An exposed patch of methionine, leucine and isoleucine, bordered by charged side chains, poses a double chemical problem. Covering the nonpolar groups releases water, but covering a charge without giving it a partner is costly. The target here, an SCP2 domain-containing protein from the TACK group of archaea, presented such a surface, mostly on helices. Every structure and outcome below was computed from a modelled complex, and none was measured.

Target sequence: MCGSMGRVKEEFSKIVEAMNSIEEARKLLQGWDKVLQFEIEGEEPFYLKVEGGEAKLFDGKHEKPDLTFKGPEEVFYKMATGELDPTKAYMMRKYQIVGPLPEAIKFGRVLDAVRKAR

Starting binder, a 91-residue minibinder: QDFLFNFDEEDPEERRRMIRVNLRAQREFIEEYEDDPDYDILRKLKKYLKEVDEEDDEEAYNFAESFYEFLRDYVPPSVVRRYERLVKKYA

The binder began with its second and third helices against the site. Its Leu45, Phe63, Ser66 and Phe67 surrounded target Met91, while its Phe70 and Tyr74 met target Leu101 and Ile105. Salt bridges reached target Asp85, Lys88, Arg93 and Arg109. A script chose the replacements, all in the binder, and each candidate was built on the running best and compared with it.

## Candidate 1

Glu51Lys + Asn62Gln + Glu65Lys left computed binding about the same. The binder's Glu51 and Glu65 had formed salt bridges with target Lys88 and Arg93, and neither new lysine found a lasting partner. Gln62 stayed against Arg93, while binder Lys44 lost its bridge to target Asp85. These ion pairs seemed dispensable, perhaps because water competes well for exposed charges. The starting design remained the running best.

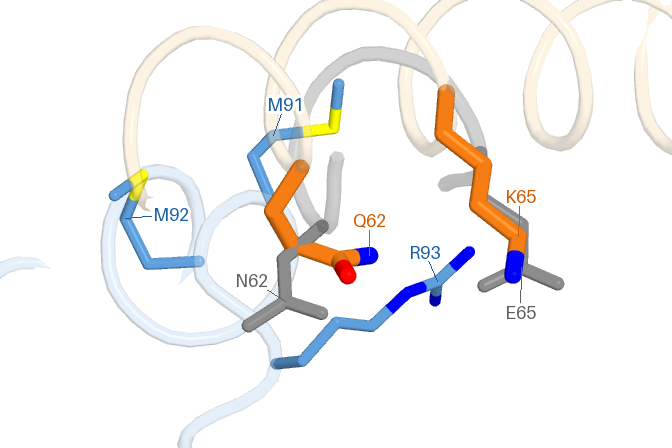
Asn62Gln and Glu65Lys near target Met91, Met92 and Arg93, with old side chains gray, new ones orange and target residues blue. Each close-up shows one of several predicted models, with close polar atoms joined by dashes; the discussion ignores those that don't recur across predictions.

## Candidate 2

Lys44Gln + Phe63His gave a predicted loss, and the binder could no longer be placed reliably. Lys44 had met target Asp85 and Thr87, and Phe63 had rested against target Met91 and Met92. Histidine is smaller and more polar than phenylalanine, so it probably suited the methionines less well, though the loss of the lysine may also have contributed.

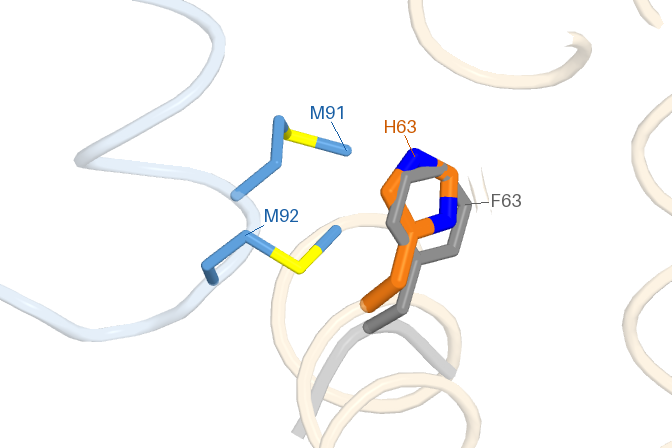
Phe63His beside target Met91 and Met92.

## Candidate 3

Glu34Ile + Tyr48His made a better predicted binder, which became the running best. Loop position 34 had no lasting target contact with either residue. His48 preserved the tyrosine's hydrogen bond to target Asp85 and its contacts with Asp85, Thr87 and Lys88, while the binder's Lys44 lost its bridge to Asp85. A compact polar ring may fit this charged edge well, but the contacts did not explain the gain or show which replacement caused it.

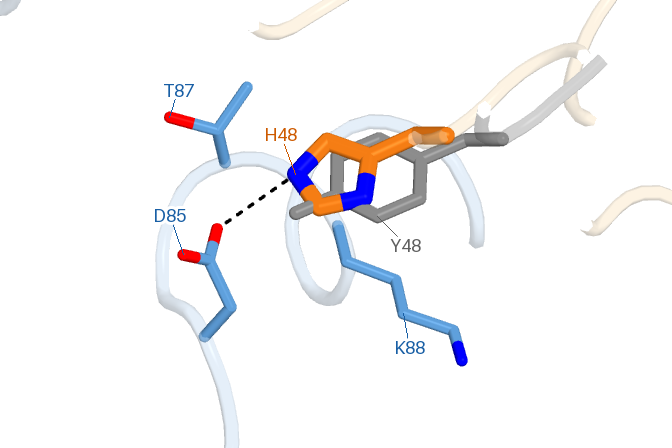
Tyr48His with target Asp85, Thr87 and Lys88.

## Candidate 4

Glu65Trp made no appreciable difference to predicted binding and was not kept. The glutamate had lain along target Arg93 and paired with its charge, whereas the tryptophan only grazed it. This single replacement supported the idea that the salt bridge at binder position 65 was expendable.

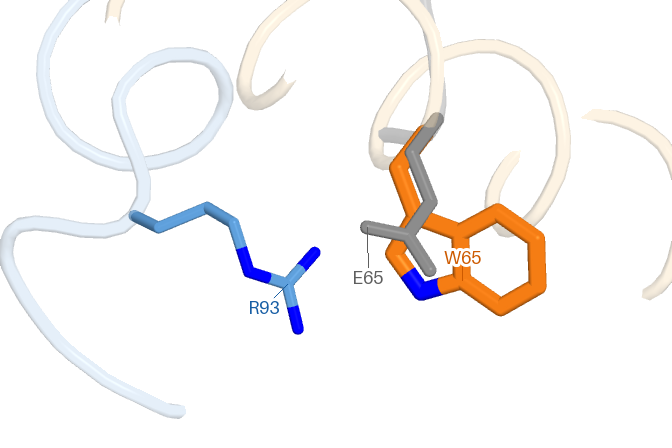
Glu65Trp next to target Arg93.

## Candidate 5

With Glu69Ile + Phe70Tyr, computed binding went down sharply. Isoleucine could not continue the binder's salt bridge from Glu69 to target Arg93, and tyrosine added a hydroxyl to a ring that by now lay against target Ile105. Burying that hydroxyl in nonpolar surroundings could have been costly, but the model offered no dependable arrangement in which to check.

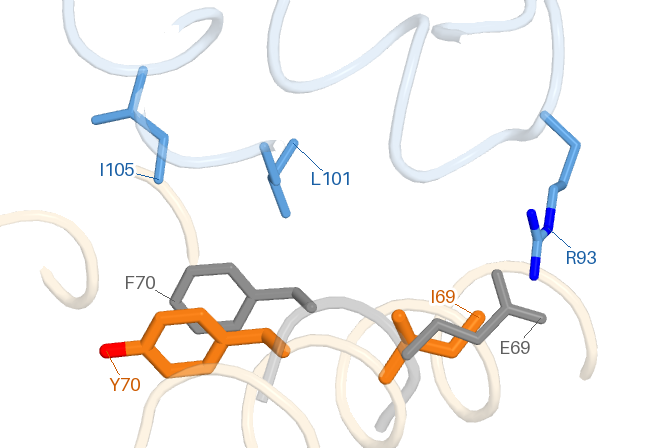
Phe70Tyr and Glu69Ile with target Arg93, Leu101 and Ile105.

## Candidate 6

Glu59Ser + Glu65Asp + Ser66Ala produced a poorer predicted binder whose placement was uncertain. Glu59 had touched target Met92, and Ser66 had both contacted target Met91 and hydrogen-bonded to its backbone. Alanine has no hydroxyl to offer such a bond. Since position 65 had tolerated larger changes, suspicion fell on the other two replacements.

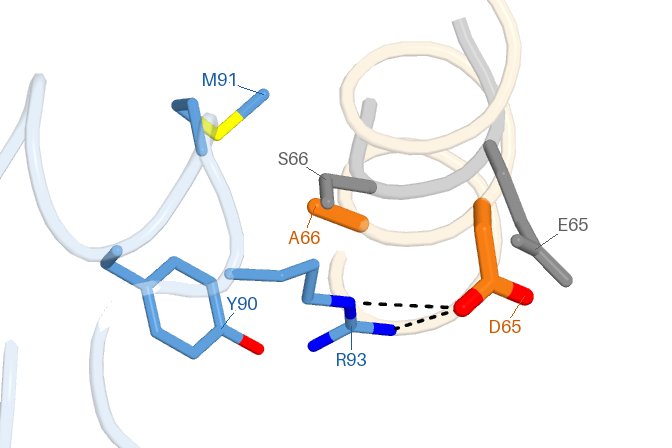
Ser66Ala and Glu65Asp near target Tyr90, Met91 and Arg93.

## Candidate 7

After Glu69Asp, computed binding held roughly level, and the running best stood. Aspartate is one carbon shorter than glutamate, yet it kept the salt bridge to target Arg93. The long, flexible arginine could presumably adjust to either partner.

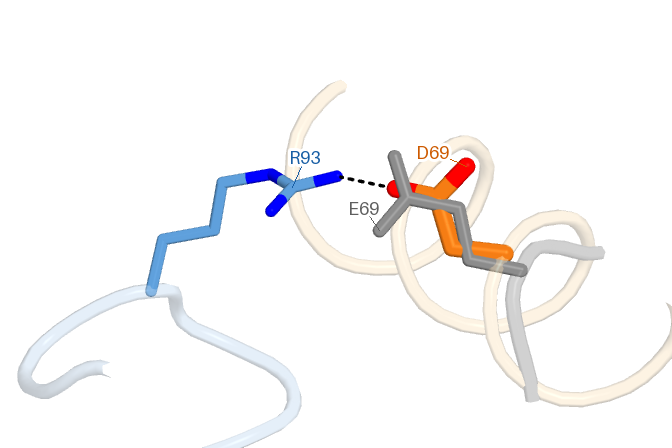
Glu69Asp beside target Arg93.

## Candidate 8

Asp40Glu + Glu65Gln + Phe67Leu lowered computed binding. Glu40 formed a salt bridge with target Arg109, which Asp40 had stopped making in the running best, while Gln65 touched target Arg93 without an ion pair. Leu67 still reached target Met91. A plausible reading was that leucine covered the methionine less fully than an aromatic ring, although no candidate tested it alone.

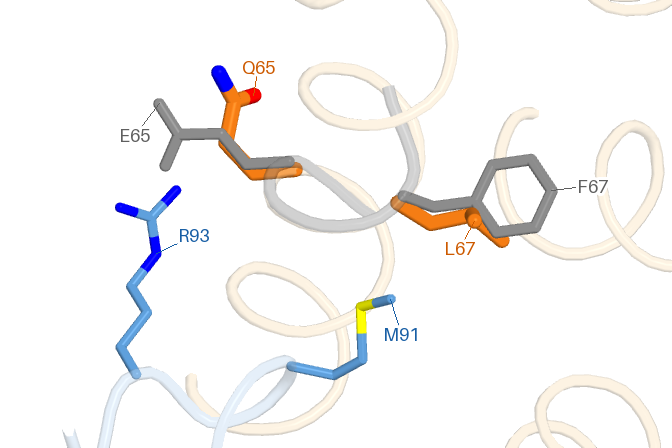
Glu65Gln and Phe67Leu with target Met91 and Arg93.

## Candidate 9

Phe67Lys caused a large predicted loss and left no trustworthy model of the complex. Here the cause could be assigned to one position. Phe67 had lain against target Met91, and an aromatic face is a good partner for methionine's polarizable sulfur. Lysine probably removed that fit while pushing a charge into a nonpolar cluster, and it may also have disturbed the binder's own fold.

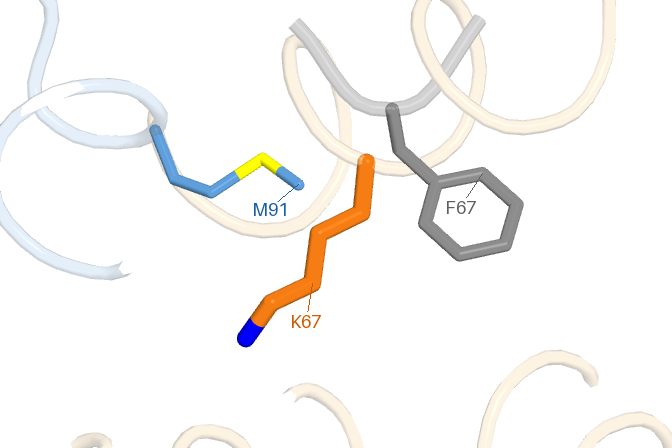
Phe67Lys against target Met91.

## Candidate 10

Asp73Gly brought a predicted gain and was carried forward. The aspartate had pressed against target Leu101, whereas glycine only brushed Leu101 and Pro102. A carboxylate beside a hydrocarbon side chain gives up water and receives no polar partner, so removing it likely relieved a mismatch or some crowding. The gain came despite glycine's usual cost to helix stability.

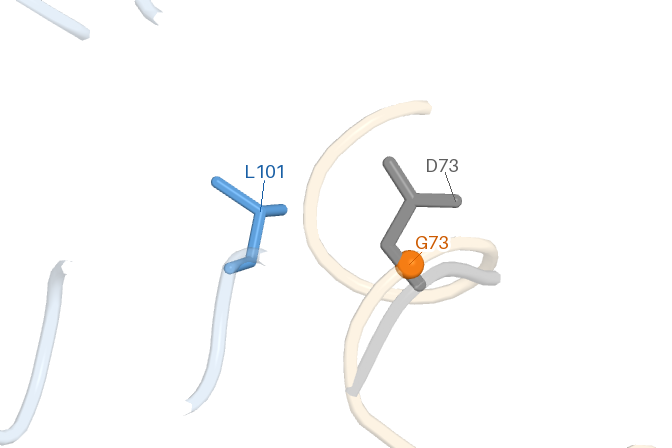
Asp73Gly beside target Leu101.

## Candidate 11

Glu59Asp + Ser66Met + Gly73Val was a far poorer predicted binder, with no well-defined position on the target. The set shortened the side chain touching target Met92, removed the serine bonded to the backbone of target Met91, and restored bulk near target Leu101. Crowding at binder position 66 or 73 was plausible, but the effects could not be separated.

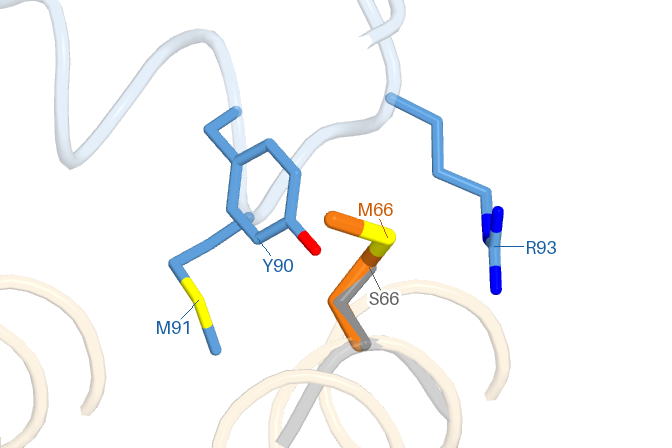
Ser66Met, overlaid on the earlier design's pose, with target Tyr90, Met91 and Arg93.

## Candidate 12

Leu45Gly + Glu65Leu + Phe67Lys sent computed binding steeply down, and the docking became unreliable. The binder's Leu45 and Phe67 had both enclosed target Met91, and Glu65 had paired with target Arg93. Phe67Lys had already been damaging alone, so this result said little about its companions, although glycine would be expected to expose the methionine further.

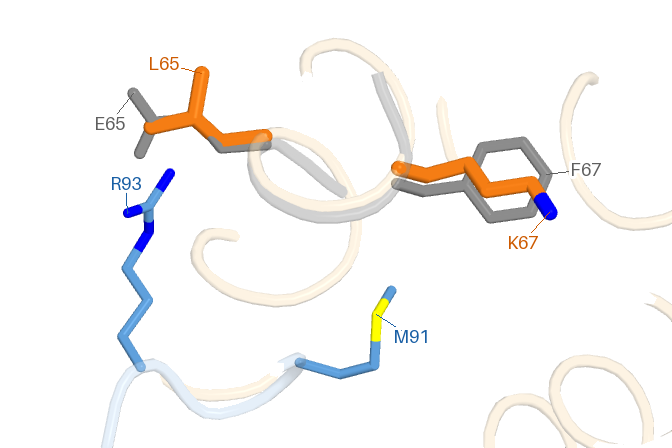
Glu65Leu and Phe67Lys, superimposed on the earlier design's pose, near target Met91 and Arg93.

## Candidate 13

For Ile41Leu + Glu59Arg + Phe63Gln, the predicted loss was large and the binding mode unresolved. Ile41 had only skimmed target Thr87. Arg59 reversed a charge near target Met92, not far from the positive Arg93, and Gln63 put a polar amide where a ring had covered target Met91 and Met92. Either of those two changes could have harmed the fit.

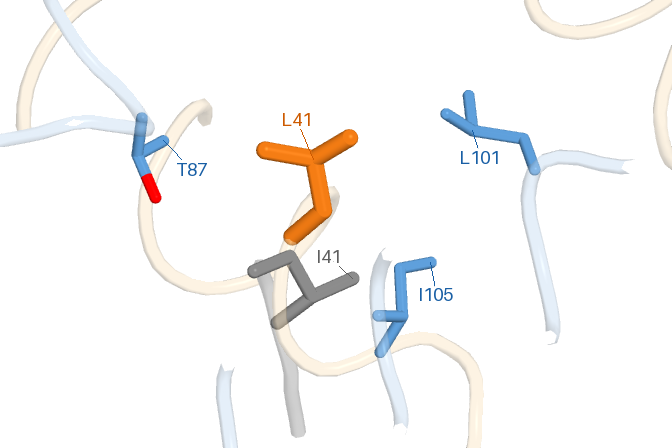
Ile41Leu with target Thr87, Leu101 and Ile105.

## Candidate 14

His48Leu + Asn62Ser + Phe70Leu reduced computed binding greatly, leaving no credible pose to inspect. Leu48 could not supply the histidine's hydrogen bond to target Asp85. Ser62 offered less reach than the asparagine that had touched target Met92 and Arg93, and Leu70 replaced the ring beside target Ile105. Leaving Asp85 without its partner was one possible cause.

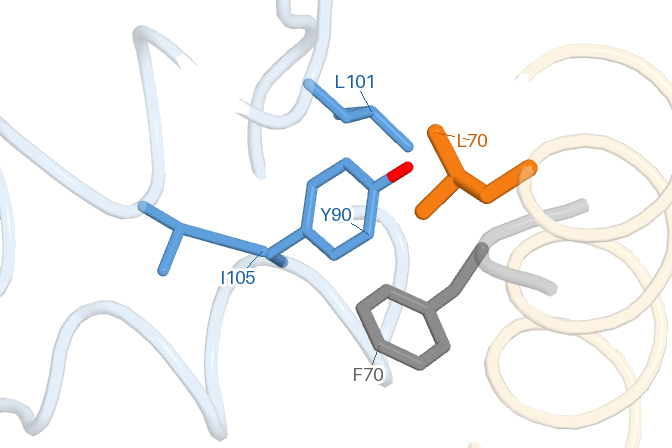
Phe70Leu, placed on the earlier design's pose, near target Tyr90, Leu101 and Ile105.

## Candidate 15

Phe63Tyr + Glu65Tyr + Ser66Glu led to a large predicted loss, and the model could not settle on a complex. Tyr65 gave up the ion pair with target Arg93, which had seemed optional. More suspect were the hydroxyl added beside target Met91 and Met92, and the bulky, charged Glu66, which could not donate a hydrogen bond to the Met91 backbone as serine could.

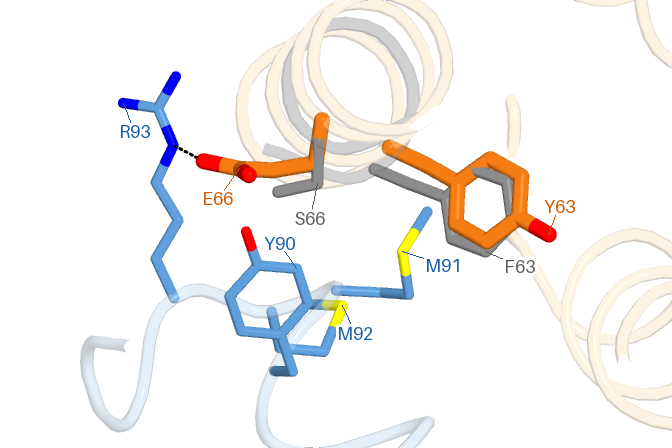
Ser66Glu and Phe63Tyr with target Tyr90, Met91, Met92 and Arg93.

## Candidate 16

With Val52Leu + Asp57Glu + Glu65Trp, computed binding went up, and all three entered the running best. Binder position 52 still only grazed target Met92, and position 57 had no stable contact. Trp65 now lay against target Arg93, an arrangement that can allow cation–π attraction, and binder Asn62 gained a hydrogen bond to the Met92 backbone.

Meanwhile, the binder's Glu51 and Glu69 lost their salt bridges, and its Phe70 loosened from target Ile105. Glu65Trp alone had been neutral in an earlier background, so the gain could not be credited to it and may have reflected a small shift across the interface.

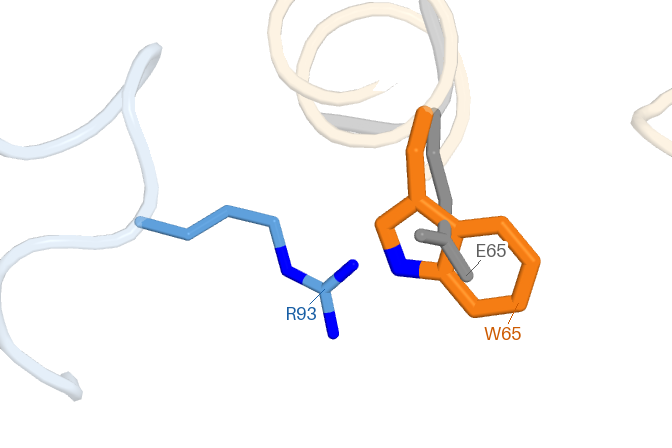
Glu65Trp alongside target Arg93.

## Candidate 17

Asp8Glu + Phe70Leu + Val75Met yielded a predicted gain and became the running best. Loop positions 8 and 75 had no persistent target contact before or after. Phe70 had been only lightly touching target Tyr90, Leu101 and Ile105, whereas Leu70 settled against Tyr90, and binder Asp40 regained its bridge to target Arg109. Leucine may have fitted the shifted interface better. Its presence in the heavy predicted loss of candidate 14 suggested that its companions or the background had mattered there.

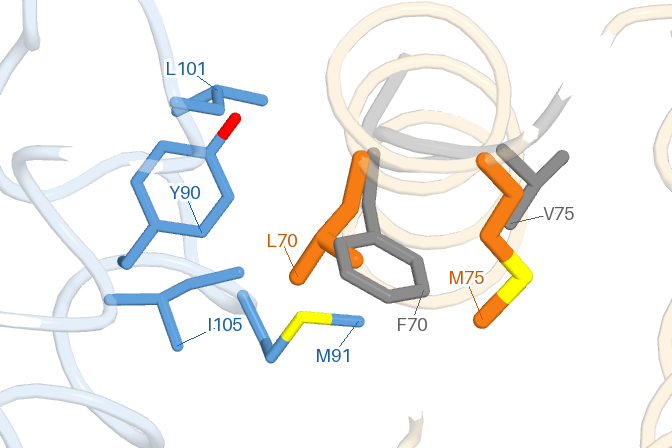
Phe70Leu and Val75Met near target Tyr90, Met91, Leu101 and Ile105.

## Candidate 18

Lys44Arg + Trp65Glu + Ser66Leu made a much poorer predicted binder that could not be positioned with confidence. Lys44 had been touching target Thr87 and pairing with target Asp112, and arginine at least kept its charge. Glu65 removed the ring from target Arg93 but restored a previously tolerated residue. That left Leu66, unable to offer serine's hydrogen bond to the target Met91 backbone, as the leading suspect.

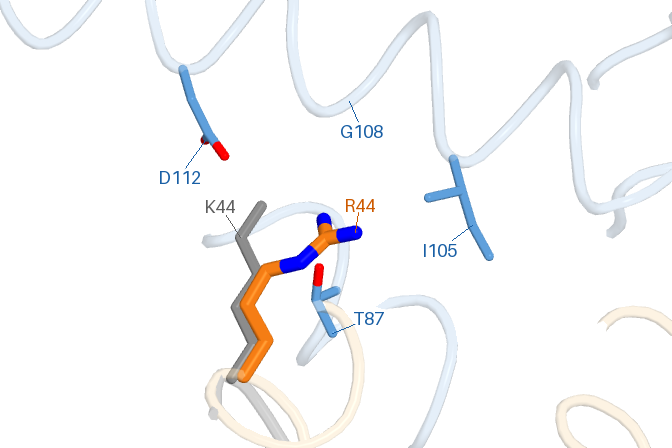
Lys44Arg, laid over the earlier design's pose, with target Thr87, Ile105, Gly108 and Asp112.

## The resulting design

Candidate 17 was the overall best, with a confidently modelled interface and far better predicted binding than the start. It carried Asp8Glu + Glu34Ile + Tyr48His + Val52Leu + Asp57Glu + Glu65Trp + Phe70Leu + Asp73Gly + Val75Met.

Final sequence: QDFLFNFEEEDPEERRRMIRVNLRAQREFIEEYIDDPDYDILRKLKKHLKELDEEDEEEAYNFAWSFYELLRGYMPPSVVRRYERLVKKYA

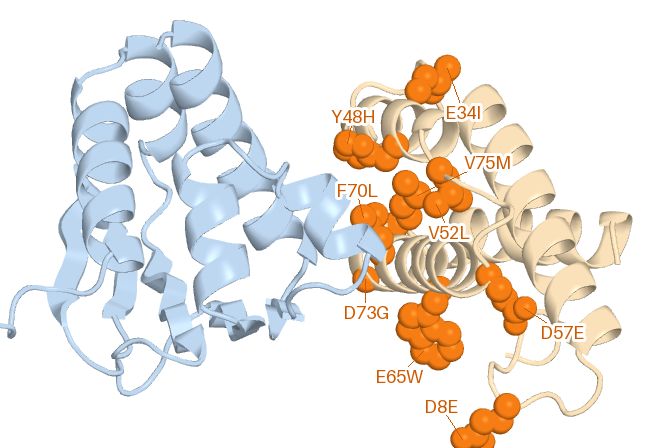
The whole final complex, with the target pale blue, the binder pale orange and side chains that differ from the start as orange spheres.

## What the target wanted

The predictions favored a nonpolar enclosure for target Met91 and Met92, built from binder Leu45, Phe63 and Phe67, with a small hydrogen-bonding serine at 66. The evidence was most direct for Phe67. Every candidate altering Phe63, Ser66 or the Met92 neighbor Glu59 also lost predicted binding, but those positions were never changed alone.

Around this center, the predictions favored a hydrogen-bonding ring at binder position 48 for target Asp85, leucine at 70 against target Tyr90, and glycine in place of aspartate at 73 beside target Leu101. Binder Tyr74, never varied, covered target Pro102 and Ile105 and hydrogen-bonded to Arg109. The final model also paired binder Asp40 and Lys44 with target Arg109 and Asp112, while the bridges to target Lys88 and Arg93 proved dispensable and position 65 accepted varied side chains. Above all, the predictions argued against charged or polar replacements for the rings covering the methionines, against giving up the serine at 66, and against a carboxylate beside Leu101.